Fitting a nanobody to a mixed patch on acylphosphatase

This site poses two chemical problems at once. Its helices and loops expose aromatic rings, prolines and a cysteine, which call for nonpolar cover, right beside arginines and acids, which are costly to bury without a polar partner. The target is an acylphosphatase from Acidobacteriota, and the binder is a 120-residue nanobody. All structures and binding effects here are inferred by computation; none is an observation.

Target sequence: MHVSRRYVISGRVQGVGFRYFTQDAAVREDVCGWVRNMADGRVEVEAEGETEAVQRFEIRVRCGPPGARVDGVETTDRGVGVVSDPTPAPRRRNTGFAIR

Starting nanobody: QVQLQESGGGLVQPGGSLRLSCAASGSTSGIAALGWYRQDPGKGRELVALITWNGLTDYAGSVKGRFTISRDNAKNTVYLEMSSLKPEDTAVYYCNAEVFGLGFRLQDFWGQGTQVTVSS

In silico complex, binder last:
């Protein structure tokens, strides 16, 4: 099952490598989407993938890199896609997680 | 830069318990997460349990409620307490460290693995 979620992360989260950390976490979990710095000092993330992969990705986003302090994470579900085709071949690409 | 040494694997009957340990040494200040993965022959490594540097945990659905990850920051050691073991838990278990801070990239470091065999 696919899910799509948006996160808005508050705290000391800019200037600590958070966007790079998030992109690498997404590649690790085969999650697509993007991450950007907001003008108000927060970080915005959009993520899409298999439910368990997004959950593992989310744990890392709620933590951040060792230099960060995450004070809050606002989570919005953007939808649930049902993947009804059991595709046996692994995807090779996670070029779909960008730093904006 | 990070070396990982696992211990505690072995042979156990179904329903039994084991405790895996993984000691991290070297440049450990950038560790973002420590985890346990397992691997069946011919397959990739699958996450079993993860603990972040600030103590958040996550578990594979198949082990939730039976396995507990924890760590001792003073010893740079992560533990996996395994209970109610089933034959399908049989695998090589690998310790993993996710290290961040050098060049702002996540890098994986892996132990050599420890065999867990659950047989009836």
């Amino acid at each position: 099952m696919h899910v799509s979620r948006r996160y808005v992360i508050s705290g000391r989260v800019q200037g600590v490598g958070f966007r790079y950390f998030t992109q690498d976490a997404a590649v690790r979990e085969d999650v697509c989407g993007w991450v950007r710095n907001m003008a108000d000092g927060r970080v915005e993330v959009e993520a899409e993938g298999e439910t368990e992969a997004v959950q593992r990705f989310e744990i890392r986003v709620r933590c951040g890199p060792p230099g960060a302090r995450v004070d809050g994470v606002e989570t919005t579900d953007r939808g649930v896609g049902v993947v009804s085709d059991p595709t046996p071949a692994p995807r090779r690409r996670n070029t779909g997680f960008a730093i904006r | 830069q990070v070396q990982l040494q696992e211990s505690g694997g072995g042979l156990v009957q179904p329903g039994g318990s084991l405790r895996l340990s993984c000691a991290a040494s070297g440049s450990t200040s950038g560790i973002a997460a420590l985890g346990w993965y397992r691997q069946d022959p011919g397959k990739g490594r699958e996450l079993v349990a993860l603990i972040t540097w600030n103590g958040l945990t996550d578990y594979a659905g198949s082990v939730k409620g039976r396995f507990t990850i924890s760590r001792d920051n003073a010893k740079n050691t992560v533990y996996l307490e395994m209970s109610s073991l089933k034959p399908e838990d049989t695998a090589v278990y690998y310790c993993n460290a996710e290290v961040f801070g050098l060049g702002f990239r996540l890098q994986d470091f892996w132990g050599q693995g420890t065999q867990v065999t659950v047989s009836s």

Numbering runs sequentially along each chain, with no antibody scheme. At the outset, the binder's CDR2 lies along target Ile59, Arg62 and Cys63 and the loop carrying Pro65 and Pro66. CDR3 covers target Tyr20 and Phe21 and forms salt bridges with Asp24, Arg28 and Arg60. Every swap is in the binder, and each candidate is built on and compared with the best design so far, the current lead.

1. With N54R, predicted affinity for the target drops sharply. This CDR2 position rests on target Cys63 as either Asn or Arg. Binder Asp58 picks up target Gln55, but binder Phe100 leaves Gly17 and Tyr20, and binder Ala32 leaves Pro66. A long cation may be awkward so near the target's arginines, though the contacts do not settle the cause.

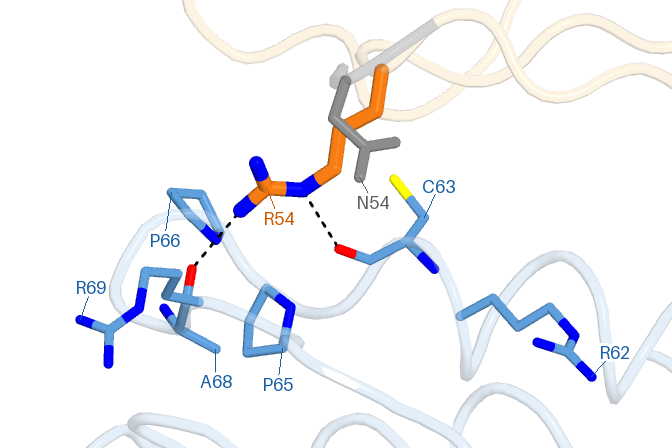
N54R beside target Arg62, Cys63, Pro65 and Pro66, with the old side chain gray, the new one orange and target residues blue. Only one of the repeated predictions is pictured each time, with dashes for its possible hydrogen bonds; a bond that most other predictions lack is treated as absent in the text.

2. Our model estimates that F100E diminishes binding. In CDR3, Phe100 spreads over target Gly17, Tyr20, Phe21, Pro65 and Pro66, whereas Glu only grazes Val16 and the prolines. A carboxylate finds no opposite charge in this nonpolar hollow, which probably makes it a poor occupant.

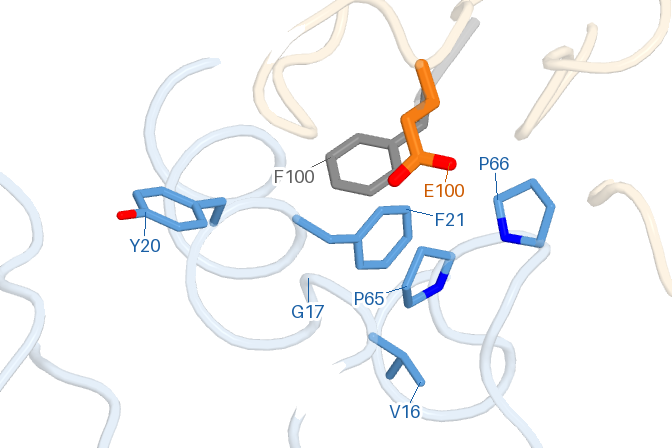
F100E among target Val16, Gly17, Tyr20, Phe21, Pro65 and Pro66.

3. Consider R105K. Relative to the current lead, computed affinity is lowered. Arg105 in CDR3 forms a salt bridge with target Asp24, which Lys hardly reaches. The charge is the same, so the likely difference is arginine's longer reach and its ability to offer a carboxylate two hydrogen bonds.

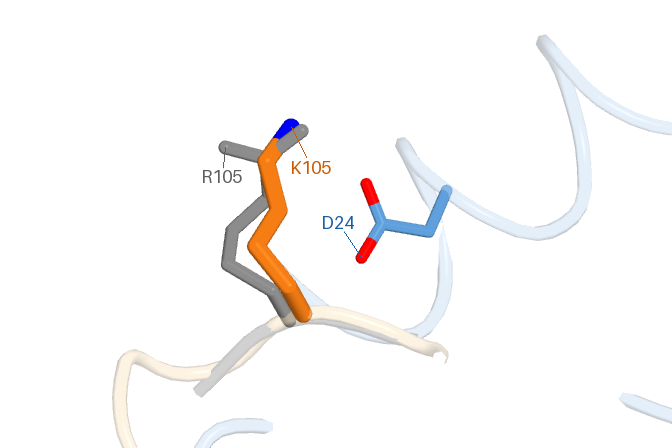
R105K next to target Asp24.

4. My guess, going by the prediction, is that A32L weakens binding. Ala32 in CDR1 touches target Phe21 and Pro66, and Leu adds Pro65. Binder Phe100, which shares that patch, meanwhile loses Gly17 and Tyr20. Leucine's forked shape may fit poorly against the prolines, despite the added contact.

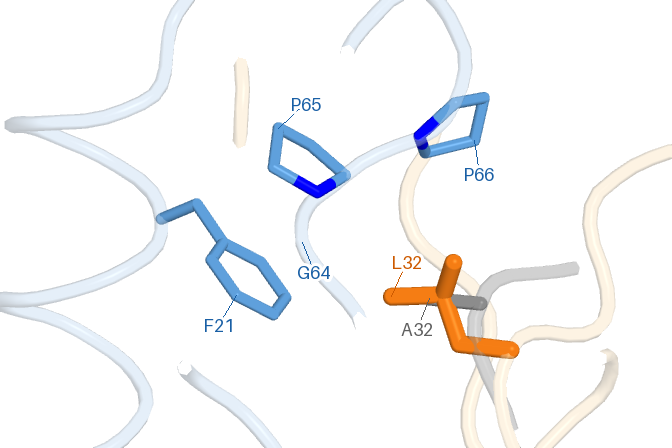
A32L near target Phe21, Gly64, Pro65 and Pro66.

5. For the T52L variant, predicted affinity rises. Thr52 in CDR2 meets only target Cys63, while Leu spans both Cys63 and Ile59, and neighboring binder Leu56 shifts from Arg62 to Ile59. Trading a hydroxyl for a longer hydrocarbon plausibly seals this nonpolar stretch of helix better. This candidate becomes the current lead.

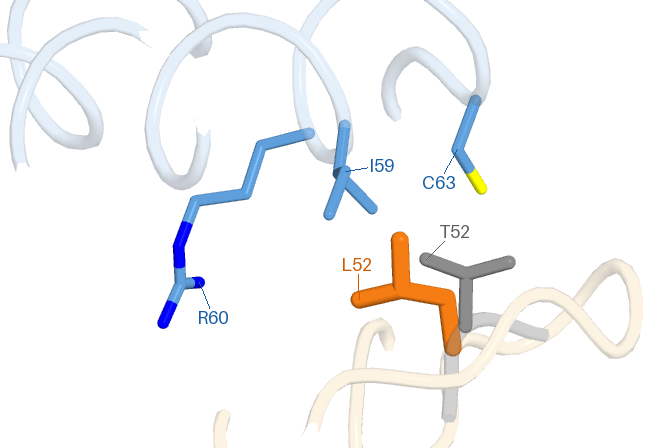
T52L against target Ile59, Arg60 and Cys63.

6. In the event of N54F, affinity is predicted to fall a long way. Phe lies on target Cys63 just as Asn does, so the contacts leave the loss unexplained. Since both a cation and an aromatic fare badly here, I suspect the CDR2 turn needs asparagine's small size or backbone preferences.

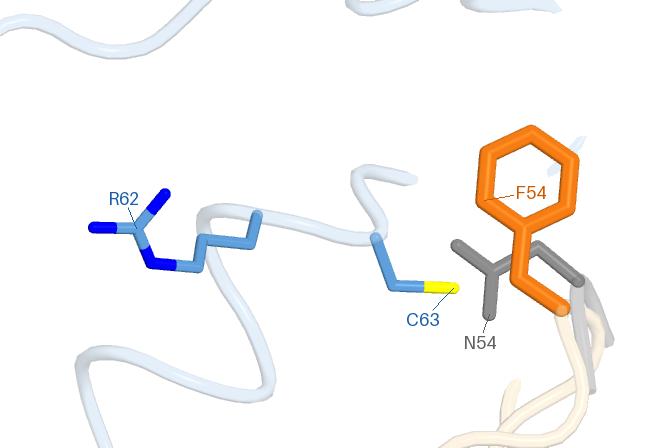
N54F near target Arg62 and Cys63.

7. Our model estimates that L106F leaves binding about the same. Leu106 in CDR3 contacts target Phe21, Asp24 and Arg28, with a backbone hydrogen bond to Asp24. Phe retains only the packing on Phe21 and Asp24, and binder Arg105 loses its salt bridge. New contacts, binder Leu52 on Arg60 and binder Phe104 on Val16, may compensate. Leu106 stays.

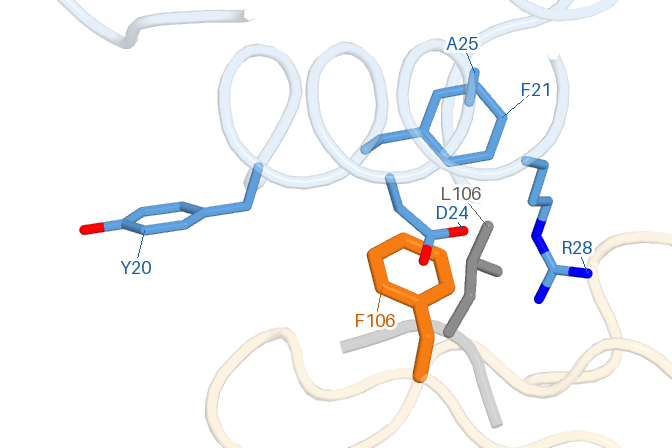
L106F beside target Phe21, Asp24, Ala25 and Arg28.

8. Consider F104Y together with R105G. Modelled affinity comes out below the current lead's. Phe104 in CDR3 covers target Gly17 and Tyr20, but Tyr makes no lasting contact, and Gly105 has no side chain to pair with target Asp24. Nonpolar cover and a salt bridge disappear together, so neither swap can be blamed alone.

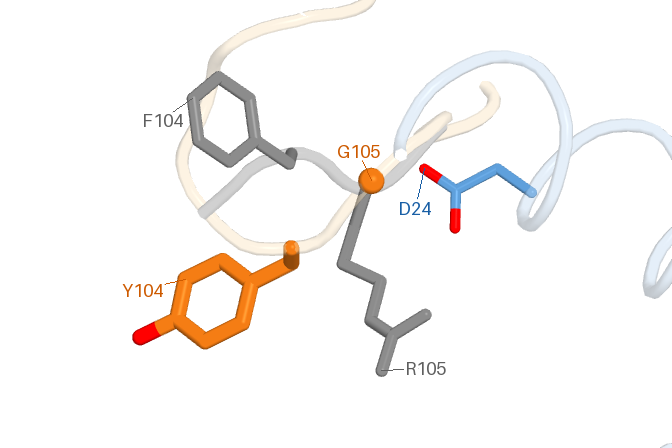
F104Y and R105G near target Asp24, with the old binder laid onto the new pose.

9. My guess from the model is that S29A leaves binding essentially unchanged. This CDR1 position only brushes target Pro66 as either Ser or Ala. Its hydroxyl apparently does little at the rim of the interface, and the swap is not kept.

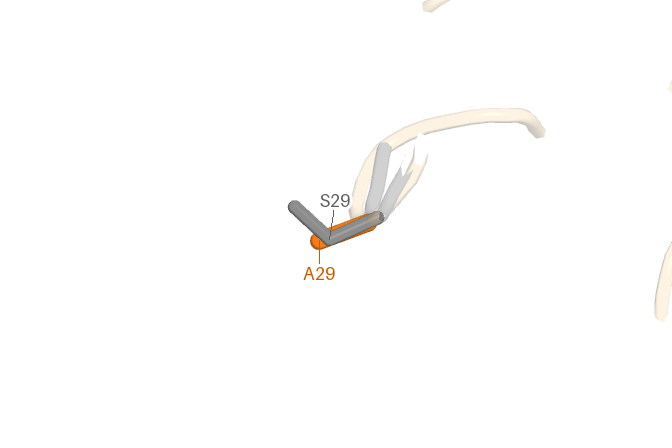
S29A, with no target residue close enough to be drawn.

10. For the W53V plus E98D variant, computed affinity falls steeply. Trp53 in CDR2 lies across target Cys63, Pro65 and Pro66 and hydrogen-bonds to the Gly64 backbone. Val has no side-chain donor and scarcely reaches Cys63. In CDR3, Asp98 preserves the salt bridges that Glu makes with target Arg28 and Arg60. That points toward position 53, although the pair does not isolate it.

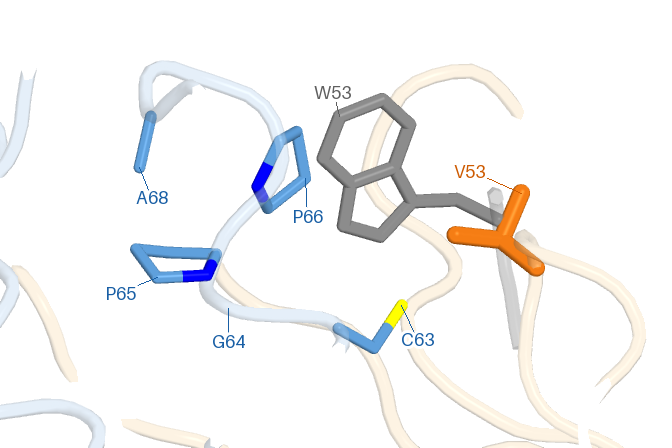
W53V beside target Cys63, Gly64, Pro65 and Pro66.

11. With L56V and L106W combined, affinity is expected to decrease. Shortening Leu56 in CDR2 nearly removes its contact with target Ile59. Trp106 keeps the leucine's contacts and adds target Ala25 and Arg60. The loss could come from uncovering Ile59 or from forcing a large ring among charged residues.

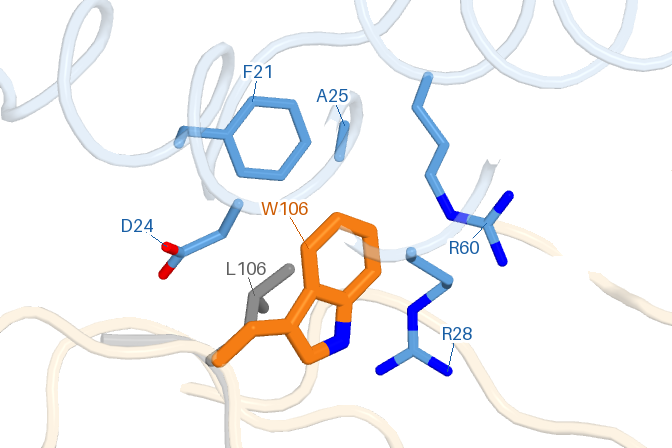
L106W among target Phe21, Asp24, Ala25, Arg28 and Arg60.

12. Our model estimates that L52I greatly diminishes binding. Both isomers touch target Ile59 and Cys63, and binder Leu56 slides from Ile59 to Cys63, which seems little for so large an effect. Shape is the likely issue: Ile, like the original Thr, branches right beside the backbone, while Leu branches one carbon farther out.

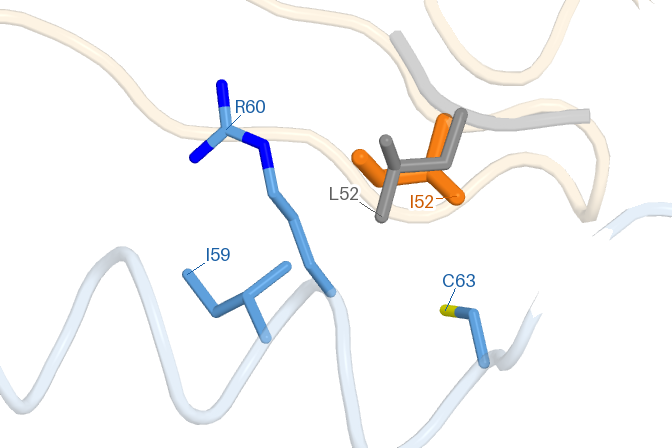
L52I against target Ile59, Arg60 and Cys63.

13. Consider R105Q with D108Q. Predicted affinity is lowered relative to the current lead. Neutralizing these CDR3 residues removes two salt bridges, from binder Arg105 to target Asp24 and from binder Asp108 to target Arg28. Binder Leu106, between them, also comes off Phe21 and Arg28. Amides seem poor substitutes for the charges, though the cost cannot be split between the swaps.

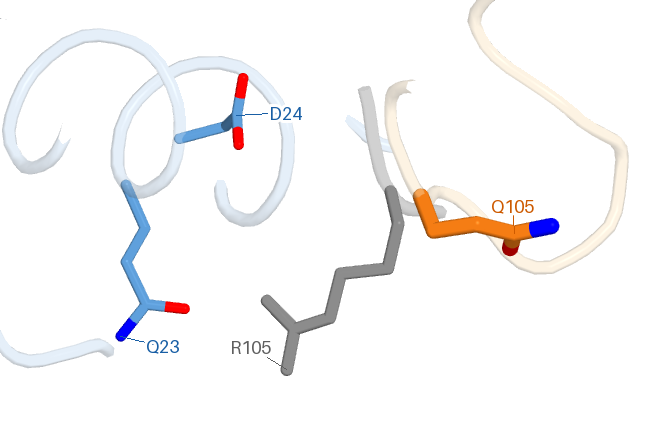
R105Q near target Gln23 and Asp24.

14. My reading of the prediction is that W53R leaves binding roughly unchanged. Arg gives up tryptophan's packing on the target prolines, but holds Cys63 and hydrogen-bonds to the backbone of both Gly64 and Pro65. Backbone carbonyls suit a long donor, which may offset the lost ring. The current lead keeps Trp53.

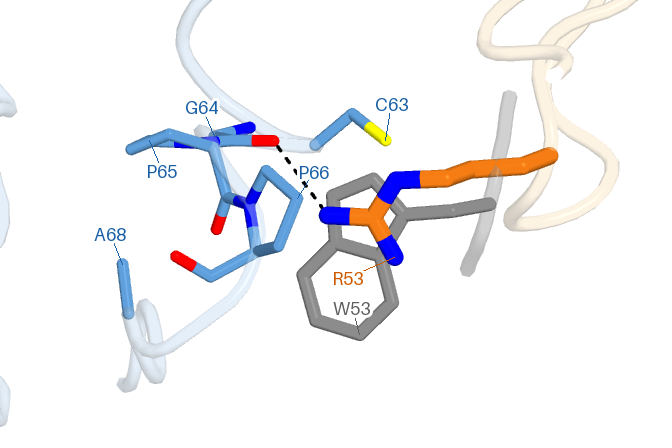
W53R beside target Cys63, Gly64, Pro65 and Pro66.

15. For the D58Y variant, modelled affinity rises. Asp58 in CDR2 sits against target Ile59, an unrewarding neighbor for a charge, whereas Tyr lies against target Arg56. Aromatic rings pair well with arginine side chains, and moving an acid away from target Glu52 may also help. This is now the current lead, carrying T52L and D58Y.

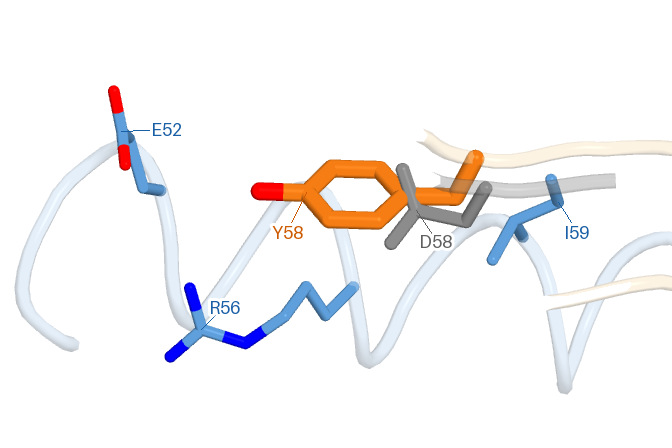
D58Y near target Glu52, Arg56 and Ile59.

16. In the event of L50Y plus L52V, affinity is predicted to drop heavily. Leu50 in CDR2 just skims target Arg60, while Tyr presses on Arg56 and Arg60 and hydrogen-bonds to the Arg56 backbone. Val52 keeps target Ile59 and Cys63 but loses Arg60. Valine is another residue branched beside the backbone, which fits the pattern at 52, but crowding by Tyr50 could equally contribute.

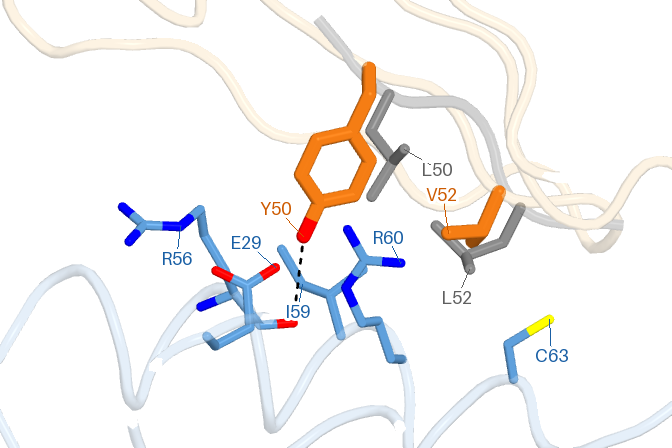
L50Y and L52V near target Arg56, Ile59, Arg60 and Cys63.

17. Our model estimates that D108E makes no real difference to binding. Either acid at this CDR3 position forms a salt bridge with target Arg28, and the longer Glu adds some packing. The charge appears to matter more than the length, and Asp108 stays.

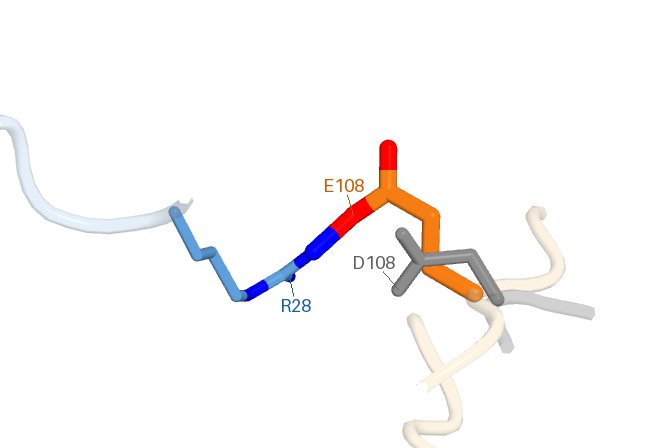
D108E next to target Arg28.

18. Consider T28V with F100L. Computed affinity is neither appreciably raised nor lowered. Binder position 28 in CDR1 has no stable target contact either way. Leu100 abandons the ring's contacts with target Gly17, Tyr20, Phe21 and Pro65 and only grazes Pro66, while binder Phe104 gains Val16. Unless Val28 masks a loss, this suggests that Glu100's trouble is its charge more than the missing ring. Neither swap is kept.

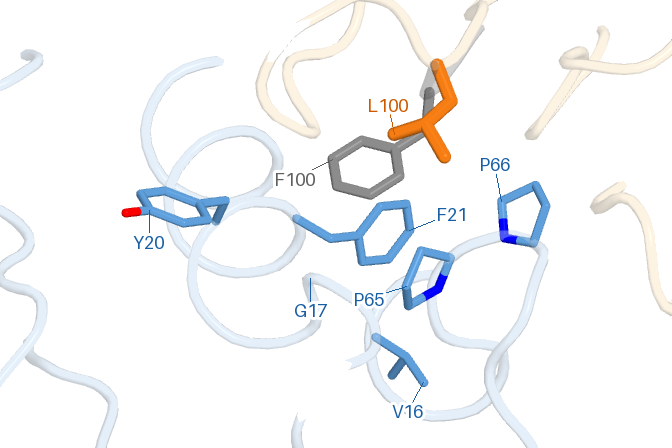
F100L among target Val16, Gly17, Tyr20, Phe21, Pro65 and Pro66.

19. My guess, again from the model, is that A32F with W53R strengthens binding. Ala32 touches only target Pro66 in the current lead, whereas Phe reaches Phe21, Arg60 and Cys63, linking both helices in a way Leu32 does not. Arg53 again trades proline packing for backbone hydrogen bonds to target Gly64 and Pro65. Binder Tyr58 gains hydrogen bonds to target Glu52 and Arg56, although CDR3 releases Tyr20. W53R alone is neutral on an earlier lead, so Phe32 is a plausible contributor, but it may depend on its partner. Both swaps are kept.

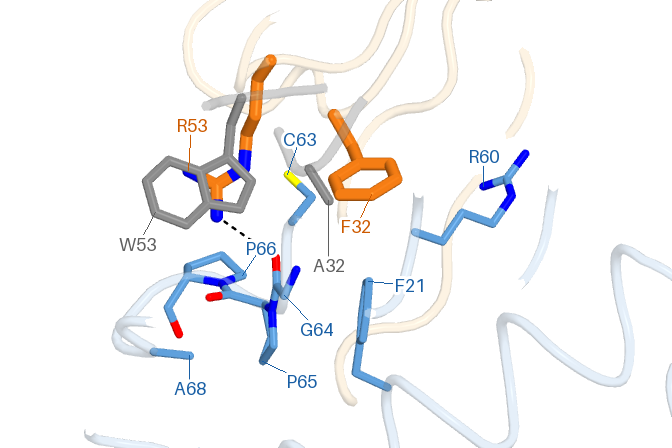
A32F and W53R near target Phe21, Arg60, Cys63, Gly64, Pro65 and Pro66.

That last candidate is the best overall. It carries A32F, T52L, W53R and D58Y, has a confidently modelled interface, and is predicted to bind far better than the starting nanobody.

Final nanobody: QVQLQESGGGLVQPGGSLRLSCAASGSTSGIFALGWYRQDPGKGRELVALILRNGLTYYAGSVKGRFTISRDNAKNTVYLEMSSLKPEDTAVYYCNAEVFGLGFRLQDFWGQGTQVTVSS

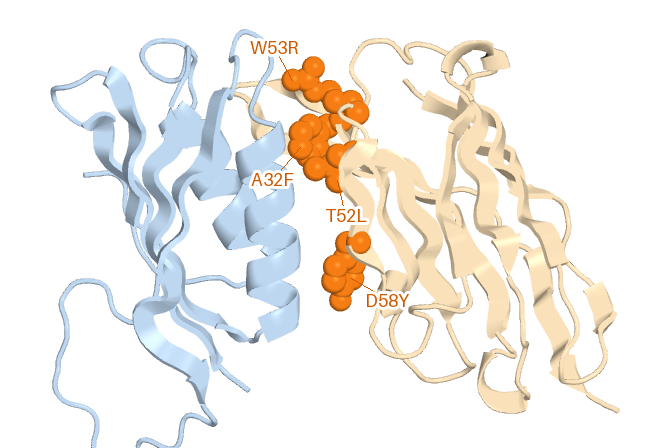
The whole final complex, with the target pale blue, the binder pale orange and the side chains that differ from the start as orange spheres.

For this target, the predictions favor well-shaped nonpolar cover over Phe21, Ile59 and Cys63. On the binder, that means Leu at 52 and 56, and Phe at 32 alongside Arg53. Position 53 appears to need a long donor, Arg or Trp, that reaches the target's Gly64 backbone, while 54 is best left as Asn. Tyr at 58 suits target Arg56 and Glu52. In CDR3, the predictions favor nonpolar side chains at 100, 104 and 106, and acids at 98 and 108 facing target Arg28, with 98 also serving Arg60. Arg is preferred at 105, though its bridge to Asp24 is not among the final contacts.

They disfavor branching beside the backbone at 52, bulky replacements at 54, Leu at 32, an acid at 100 and neutralizing 105 and 108 together. Extra contact alone is a poor guide, since Leu32, Trp106 and Tyr50 all touch more of the target in candidates predicted to bind less well.